# Mutating a minibinder against a CXXX repeat peptide modification system protein

The target was a CXXX repeat peptide modification system protein from Dubosiella, possibly a single domain of it: MNIEYALSDEDLEFIKNVFEKKLALEALIKSEGISANLMKDLISTYSQINAEYTNWWSKKIKELNLENSNYELQVDFENKRIVNI

The starting design was a 76-residue minibinder: MTPEQKAVADALAGLALAFLKLDDNEHAAYLVRRLQRFNRLIAEVGSPDKPKYDPEEAERIVREGQRVIAKKEALQ

Folding the sequences together gives this model.
Amino acid sequence: MNIEYALSDEDLEFIKNVFEKKLALEALIKSEGISANLMKDLISTYSQINAEYTNWWSKKIKELNLENSNYELQVDFENKRIVNI
Amino acid sequence: MTPEQKAVADALAGLALAFLKLDDNEHAAYLVRRLQRFNRLIAEVGSPDKPKYDPEEAERIVREGQRVIAKKEALQ
Repeated sequence: MNIEYALSDEDLEFIKNVFEKKLALEALIKSEGISANLMKDLISTYSQINAEYTNWWSKKIKELNLENSNYELQVDFENKRIVNI
Repeated sequence: MTPEQKAVADALAGLALAFLKLDDNEHAAYLVRRLQRFNRLIAEVGSPDKPKYDPEEAERIVREGQRVIAKKEALQ
């Protein structure tokens, strides 16, 4: 089954912002030369961002009635919708 | 890595994190790319992947970072 779920501009802006932060924090955590204290702050911040990311997806999966499915979902920014892979 | 190289890497990462907390993702991404070039790690930060629902990936990344923290604290 093809999944195509239109997203509002508010949704798109939110998930873009959170995803950009998620990617940046992942790269920082993987970097060499980071002090233990800074790494703790990076991990804490990443956990917060990932909770927002996961909450957003959980909400969308409920709206799509897909709690019991195993579809792989992604955001298509060009077409402004959630689609299955 | 020399103490000077660690100081540069830590400063770049600290500035990148500060920009993320200020909601300035563009400056943060720029500084991440500068740190990656400095580390000699060629990470493709160019075309971003589409956001995907993968709840287990974040747990793996956090666990790896926690391992790094424990290793560094053991070396002090």

Binder helices 1 and 2 lay against a site with hydrophobic residues (A24, L25, L28, L42), charged residues (E20, K21, D41) and a loop running from S31 to S35. Helix 3 and the loop before it made further contacts, including target Y46, Y53 and W57.

All structures and binding outcomes here are computational predictions, not measurements. Each round mutated the best design so far, called the template, and was compared with it.

## Round 1: L35W

Binder L35, in helix 2, packed against target S31. With tryptophan there, predicted binding was weaker. The complex could not be placed reliably, so the indole's contacts are unknown, but it may have been too bulky beside the loop.

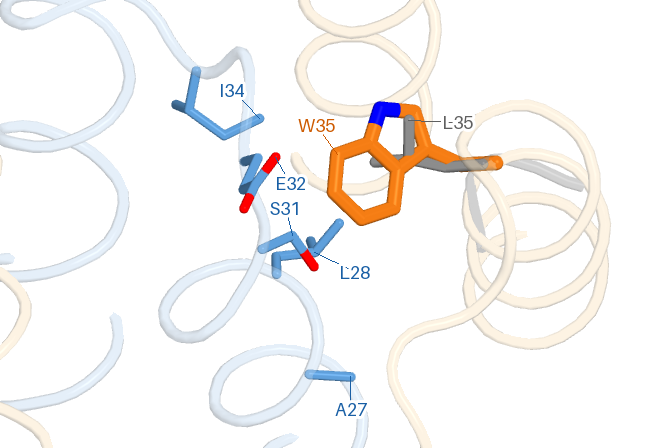
L35W near target L28, S31 and E32, with the old side chain gray, the new one orange and target residues blue. The close-ups each come from a single predicted structure, whose polar contacts are dashed; the text follows the consensus of the predictions, so the two can differ.

## Round 2: E59A

Binder E59, in helix 3, had no stable contact with the target. Alanine outperformed it in silico and entered the template. A59 made no lasting contact either, so any benefit was probably indirect, perhaps through alanine's preference for helices.

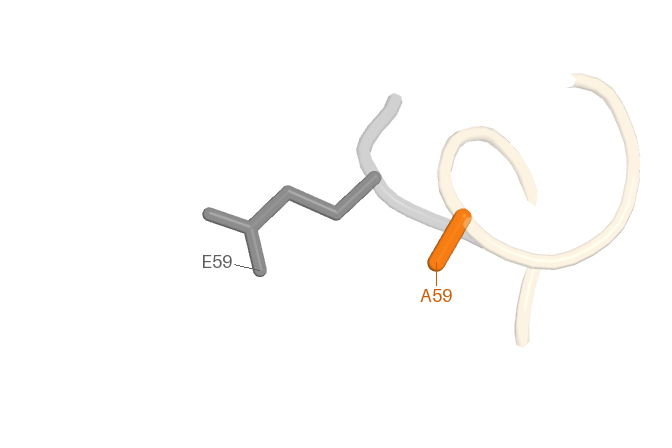
E59A, with no target residue close enough to draw.

## Round 3: H27S

Binder H27, in helix 2, did not engage the target. Serine was predicted to be neutral and was not kept. It also stayed out of the interface, and the loss of binder D23's hydrogen bond to target N17 apparently cost little.

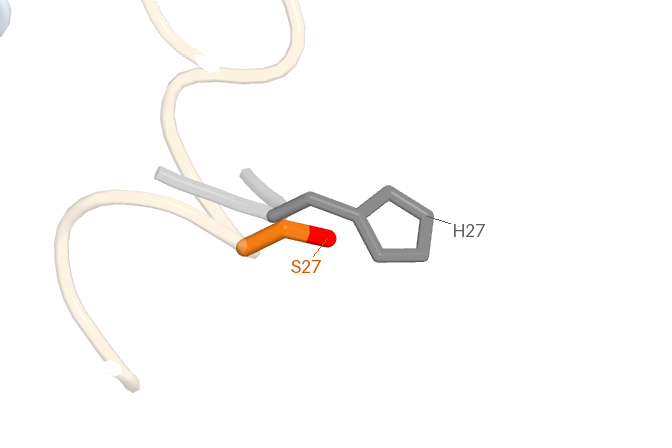
H27S, with no target residue within drawing range.

## Round 4: D10E/R34Q/R67E

Binder D10, in helix 1, hydrogen-bonded to target S35, including its backbone. R34 in helix 2 and R67 in helix 3 had no persistent contacts. The modelled interaction got much stronger, and all three mutations were carried forward.

E10 kept the S35 bonds and added packing against target S35 and L38, while Q34 and E67 stayed out of contact. The binder shifted, bringing its A13 against target I34 and losing hydrogen bonds from its D23 to target N17 and its N25 to target K21. Glutamate's extra methylene may have improved the fit at the loop, but the gain cannot be assigned to one mutation.

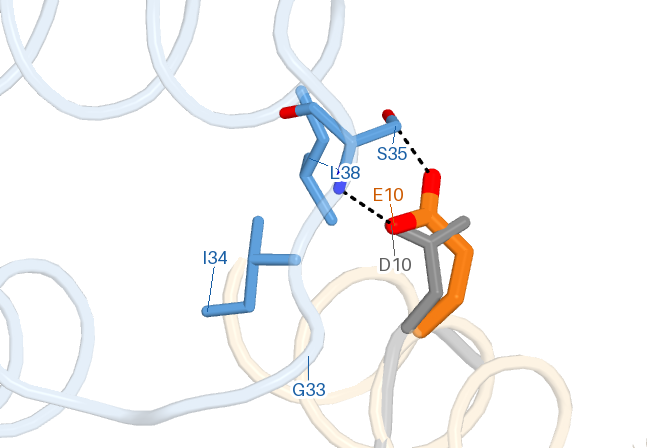
D10E beside target G33, I34, S35 and L38.

## Round 5: M1F

Binder M1 rested on target E32 and G33. The phenylalanine variant was a poorer predicted binder. F1 touched the same residues, so the contacts do not explain the drop, although flexible methionine may follow the loop better than a rigid ring.

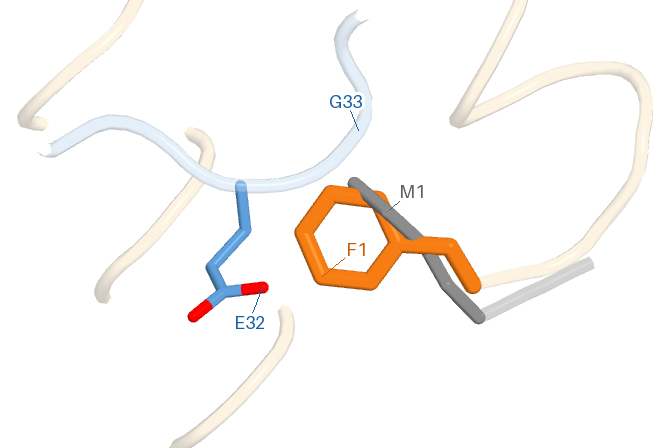
M1F beside target E32 and G33.

## Round 6: G14S/R40E/R60E

Binder G14, in helix 1, grazed target L38, while R40 in helix 2 and R60 in helix 3 had no stable partners there. The combination underperformed in silico. S14 still only brushed L38 and neither glutamate made contact, but the binder moved and its A13 left target I34. The added side chain or the charge reversals near an acidic target could have been responsible.

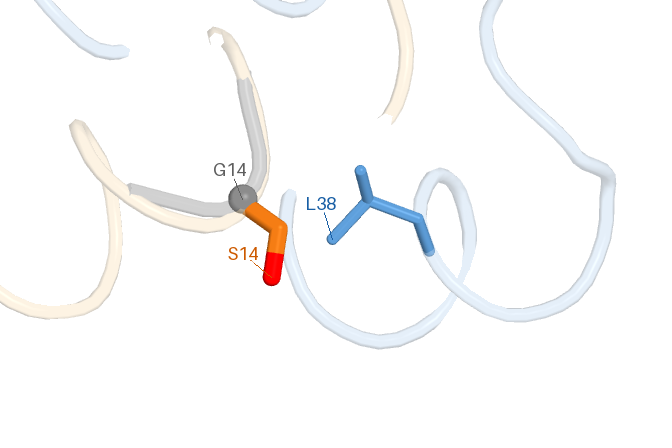
G14S near target L38.

## Round 7: E44S

Binder E44, in helix 2, made no lasting target contact. Serine was predicted to be deleterious. It made none either, yet the binder's placement changed, possibly because serine supports a helix less well.

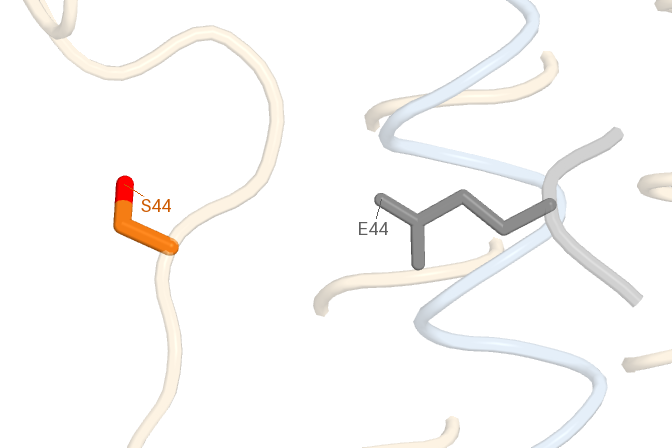
E44S, with the earlier binder superposed on the new model and no target residue near enough to show.

## Round 8: K72M

Binder K72, in helix 3, had hydrogen-bonded to the backbone of target I34 in the starting design but had no stable contact in this template. With methionine, predicted binding was stronger, and the mutation was kept. M72 did not engage the target, leaving the gain unexplained by contacts.

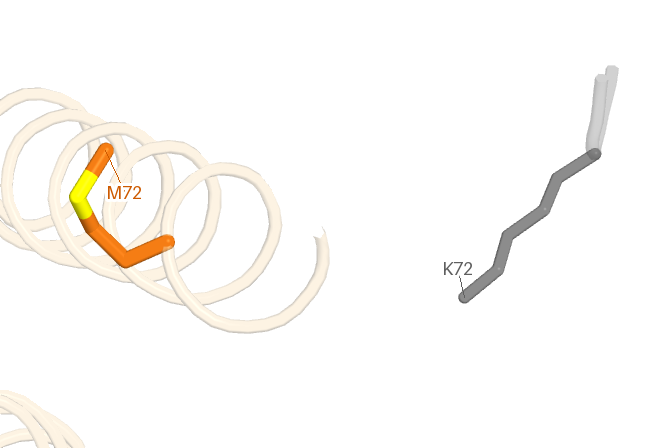
K72M, with the earlier binder overlaid on the new model and no target residue in range.

## Round 9: E10R/D23W/N25W

Binder E10 held target S35 and L38, and D23, in the loop after helix 1, formed a salt bridge with target K21. Binder N25, in helix 2, hydrogen-bonded to target N17 and E20 and packed on E20 and K21. This variant was a far poorer predicted binder.

R10 merely packed on S35, and binder M1, A9 and A13 lost their packing on target G33 or I34. W23 lay against target N17 and K21 without a salt bridge. W25 bonded to E20 and touched A24 but lost N17. Binder L20 gained a backbone hydrogen bond to target K21. The new contacts probably could not replace the polar ones lost at both ends of the site.

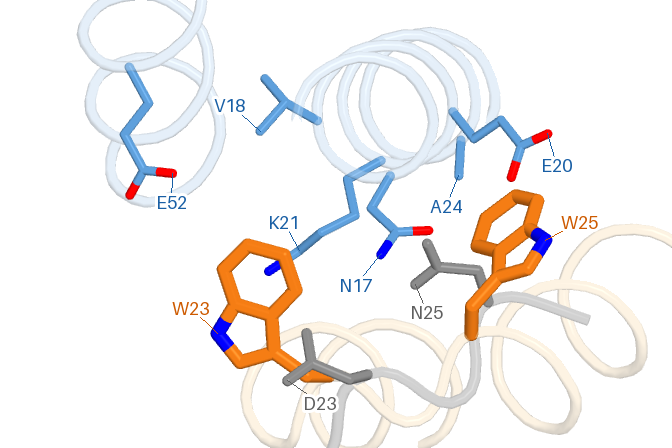
N25W and D23W among target N17, E20, K21 and A24.

## Round 10: E10N/D23G/N39L

Alongside binder E10 on target S35 and D23 on target K21, this round changed helix 2's N39, which packed on target E32 and hydrogen-bonded to its backbone. Predicted binding was about unchanged, and the template stayed.

N10 kept the S35 bonds, added one to the G33 backbone and packed on I34. G23 hardly reached target K21, and L39 packed on target S31 instead of E32. Binder M1, A9 and A13 again lost their packing on G33 or I34. Asparagine's amide, which both donates and accepts hydrogen bonds, may have offset these losses.

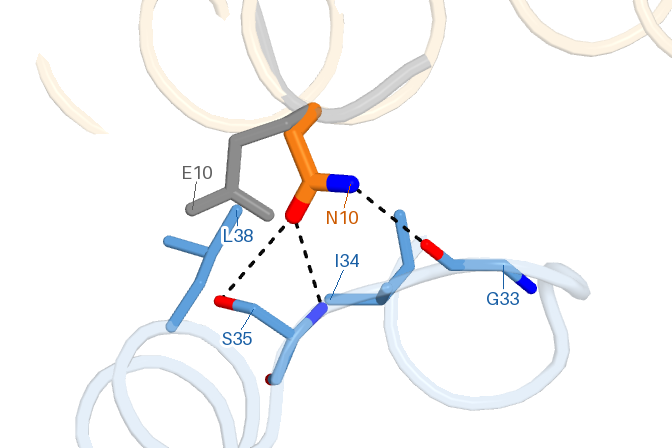
E10N beside target G33, I34, S35 and L38.

## Round 11: E10N/N39L/S47D

Binder E10 and N39 gripped the target loop, whereas S47, in the loop after helix 2, had no stable contact. The modelled interaction got weaker. N10 and L39 behaved as in round 10, with the same packing losses, and D47 found no partner. The difference between the rounds presumably came from adding D47 or retaining D23, but the contacts do not say which.

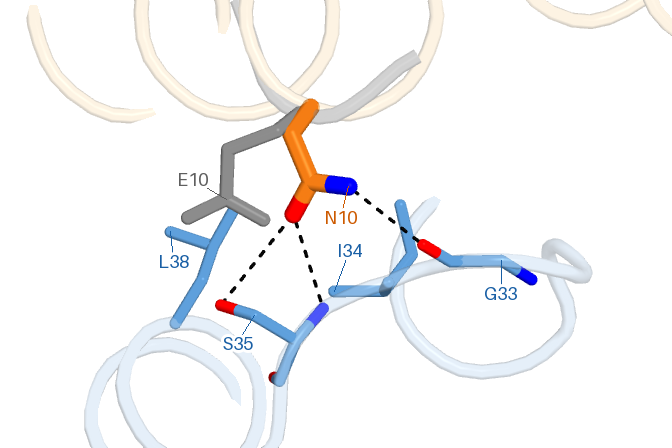
E10N with target residues G33 to S35 and L38.

## Round 12: L20F

Binder L20, in helix 1, nestled against target K21, A24 and L25. Phenylalanine was predicted to be strongly deleterious. No reliable binding arrangement emerged, suggesting that this spot fits a branched aliphatic side chain but not a larger, flat ring.

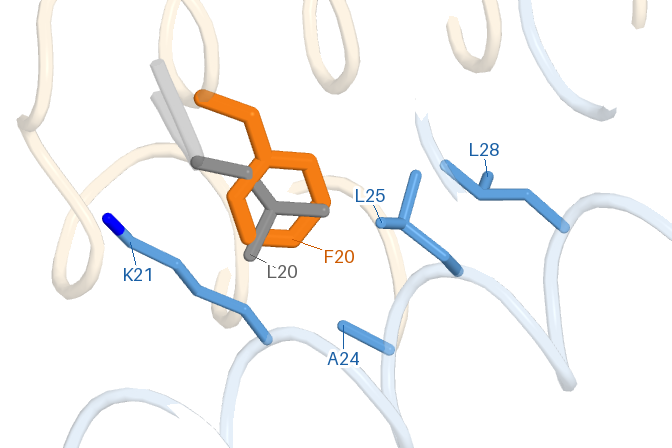
L20F among target K21, A24, L25 and L28.

## Round 13: E10N/D23G/Q36E

Binder E10 bonded to target S35, D23 paired with target K21, and Q36, in helix 2, skimmed target A27. The variant underperformed by a wide margin in silico.

N10 retained only the S35 bonds, G23 lost contact and E36 still skimmed A27. The binder shifted, pulling its A13 off target I34 and its N39 off target E32. E10N and D23G had been tolerated alongside N39L, so either the new charge at 36 was unfavorable or that pair depended on L39.

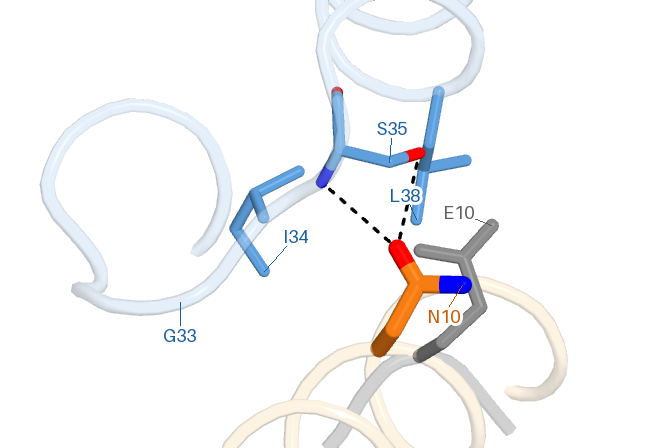
E10N shown against target G33, I34, S35 and L38.

## Round 14: E10D/K21R/D23S

Binder E10 contacted target S35 and L38. Binder K21, in helix 1, formed a salt bridge with target D41, as did binder D23 with target K21. The mutations were predicted to be neutral together and were not adopted.

D10 kept the S35 bonds without the packing, R21 only grazed target D41 and T45, and S23 hydrogen-bonded to target K21. Binder L17 lost target D41, and binder N25 lost the backbone of target N17. Neither the salt bridges nor glutamate at 10 appeared essential in this combination.

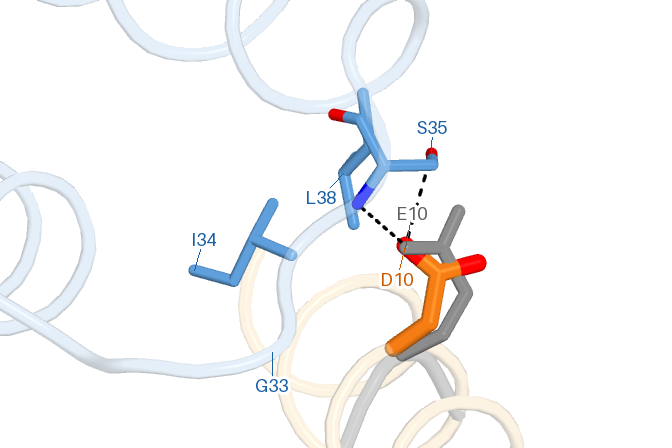
E10D beside target G33, I34, S35 and L38.

## Round 15: T2S

Binder T2, just before helix 1, had no persistent target contact. With serine, predicted binding was much weaker. S2 made no contact either, though the binder repositioned. The contacts do not explain so large an effect from removing a methyl group.

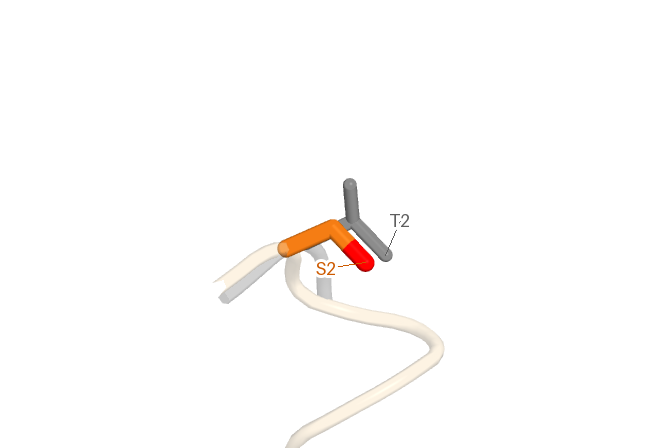
T2S, with no target residue close enough to appear.

## Round 16: N39S

Binder N39 packed on target E32 and bonded to its backbone. Serine made the design a much poorer predicted binder. S39 lost contact, the binder moved, and its A9 and A13 came off target G33 and I34. Since leucine was tolerated in round 10, reaching the loop may matter more than the hydrogen bond itself.

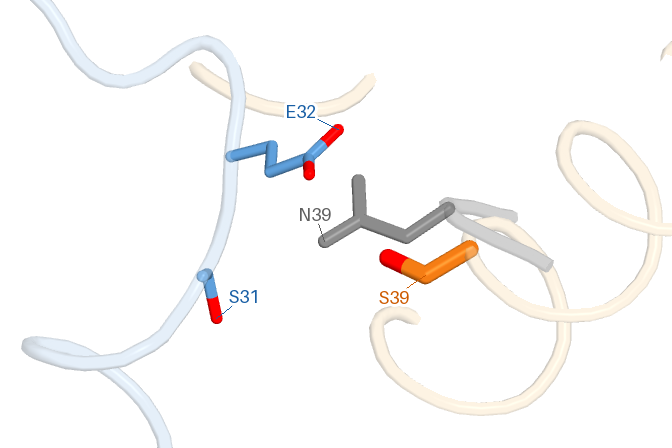
N39S near target S31 and E32.

## The final design

The best design came from round 8 and carried D10E/R34Q/E59A/R67E/K72M: MTPEQKAVAEALAGLALAFLKLDDNEHAAYLVRQLQRFNRLIAEVGSPDKPKYDPEEAARIVREGQEVIAKMEALQ

Its predicted binding was far stronger than the starting design's. The interface was modelled with confidence and involved helices 1 and 2 and nearby loop residues, without the original helix 3 contacts.

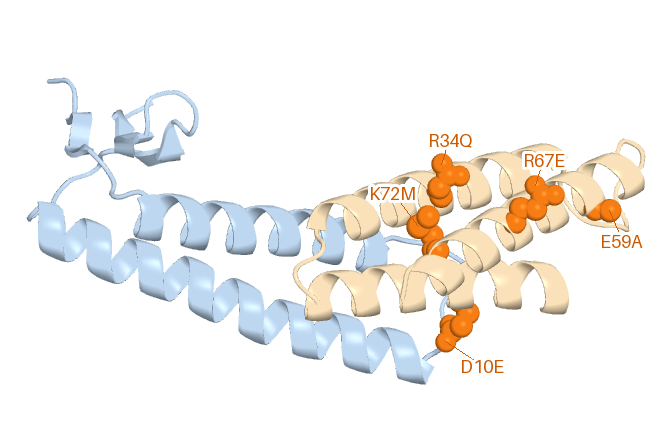
The final complex, with the target pale blue, the binder pale orange and side chains that differ from the start as orange spheres.

## What this target wants

The predictions favored an aliphatic center: binder L20 on target K21, A24 and L25, and binder L35 on target S31. Binder A16 and V32 on target L28, and L17 on target D41, L42 and T45, completed it but were never varied.

At the target loop, they favored a hydrogen-bonding side chain at binder position 10 for S35, with glutamate in the best design, and one at 39 long enough to reach S31 or E32. Binder M1, A9 and A13 supplied close packing there. At the polar edges, binder N25 bonded to target N17 and E20, while the salt bridges from binder K21 and D23 appeared replaceable.

The predictions disfavored aromatics at binder positions 1, 20 and 35, serine at 2, 39 and 44, and arginine at 10 combined with tryptophans at 23 and 25. Away from the interface, they favored A59 and M72, so positions without target contacts could not be assumed neutral.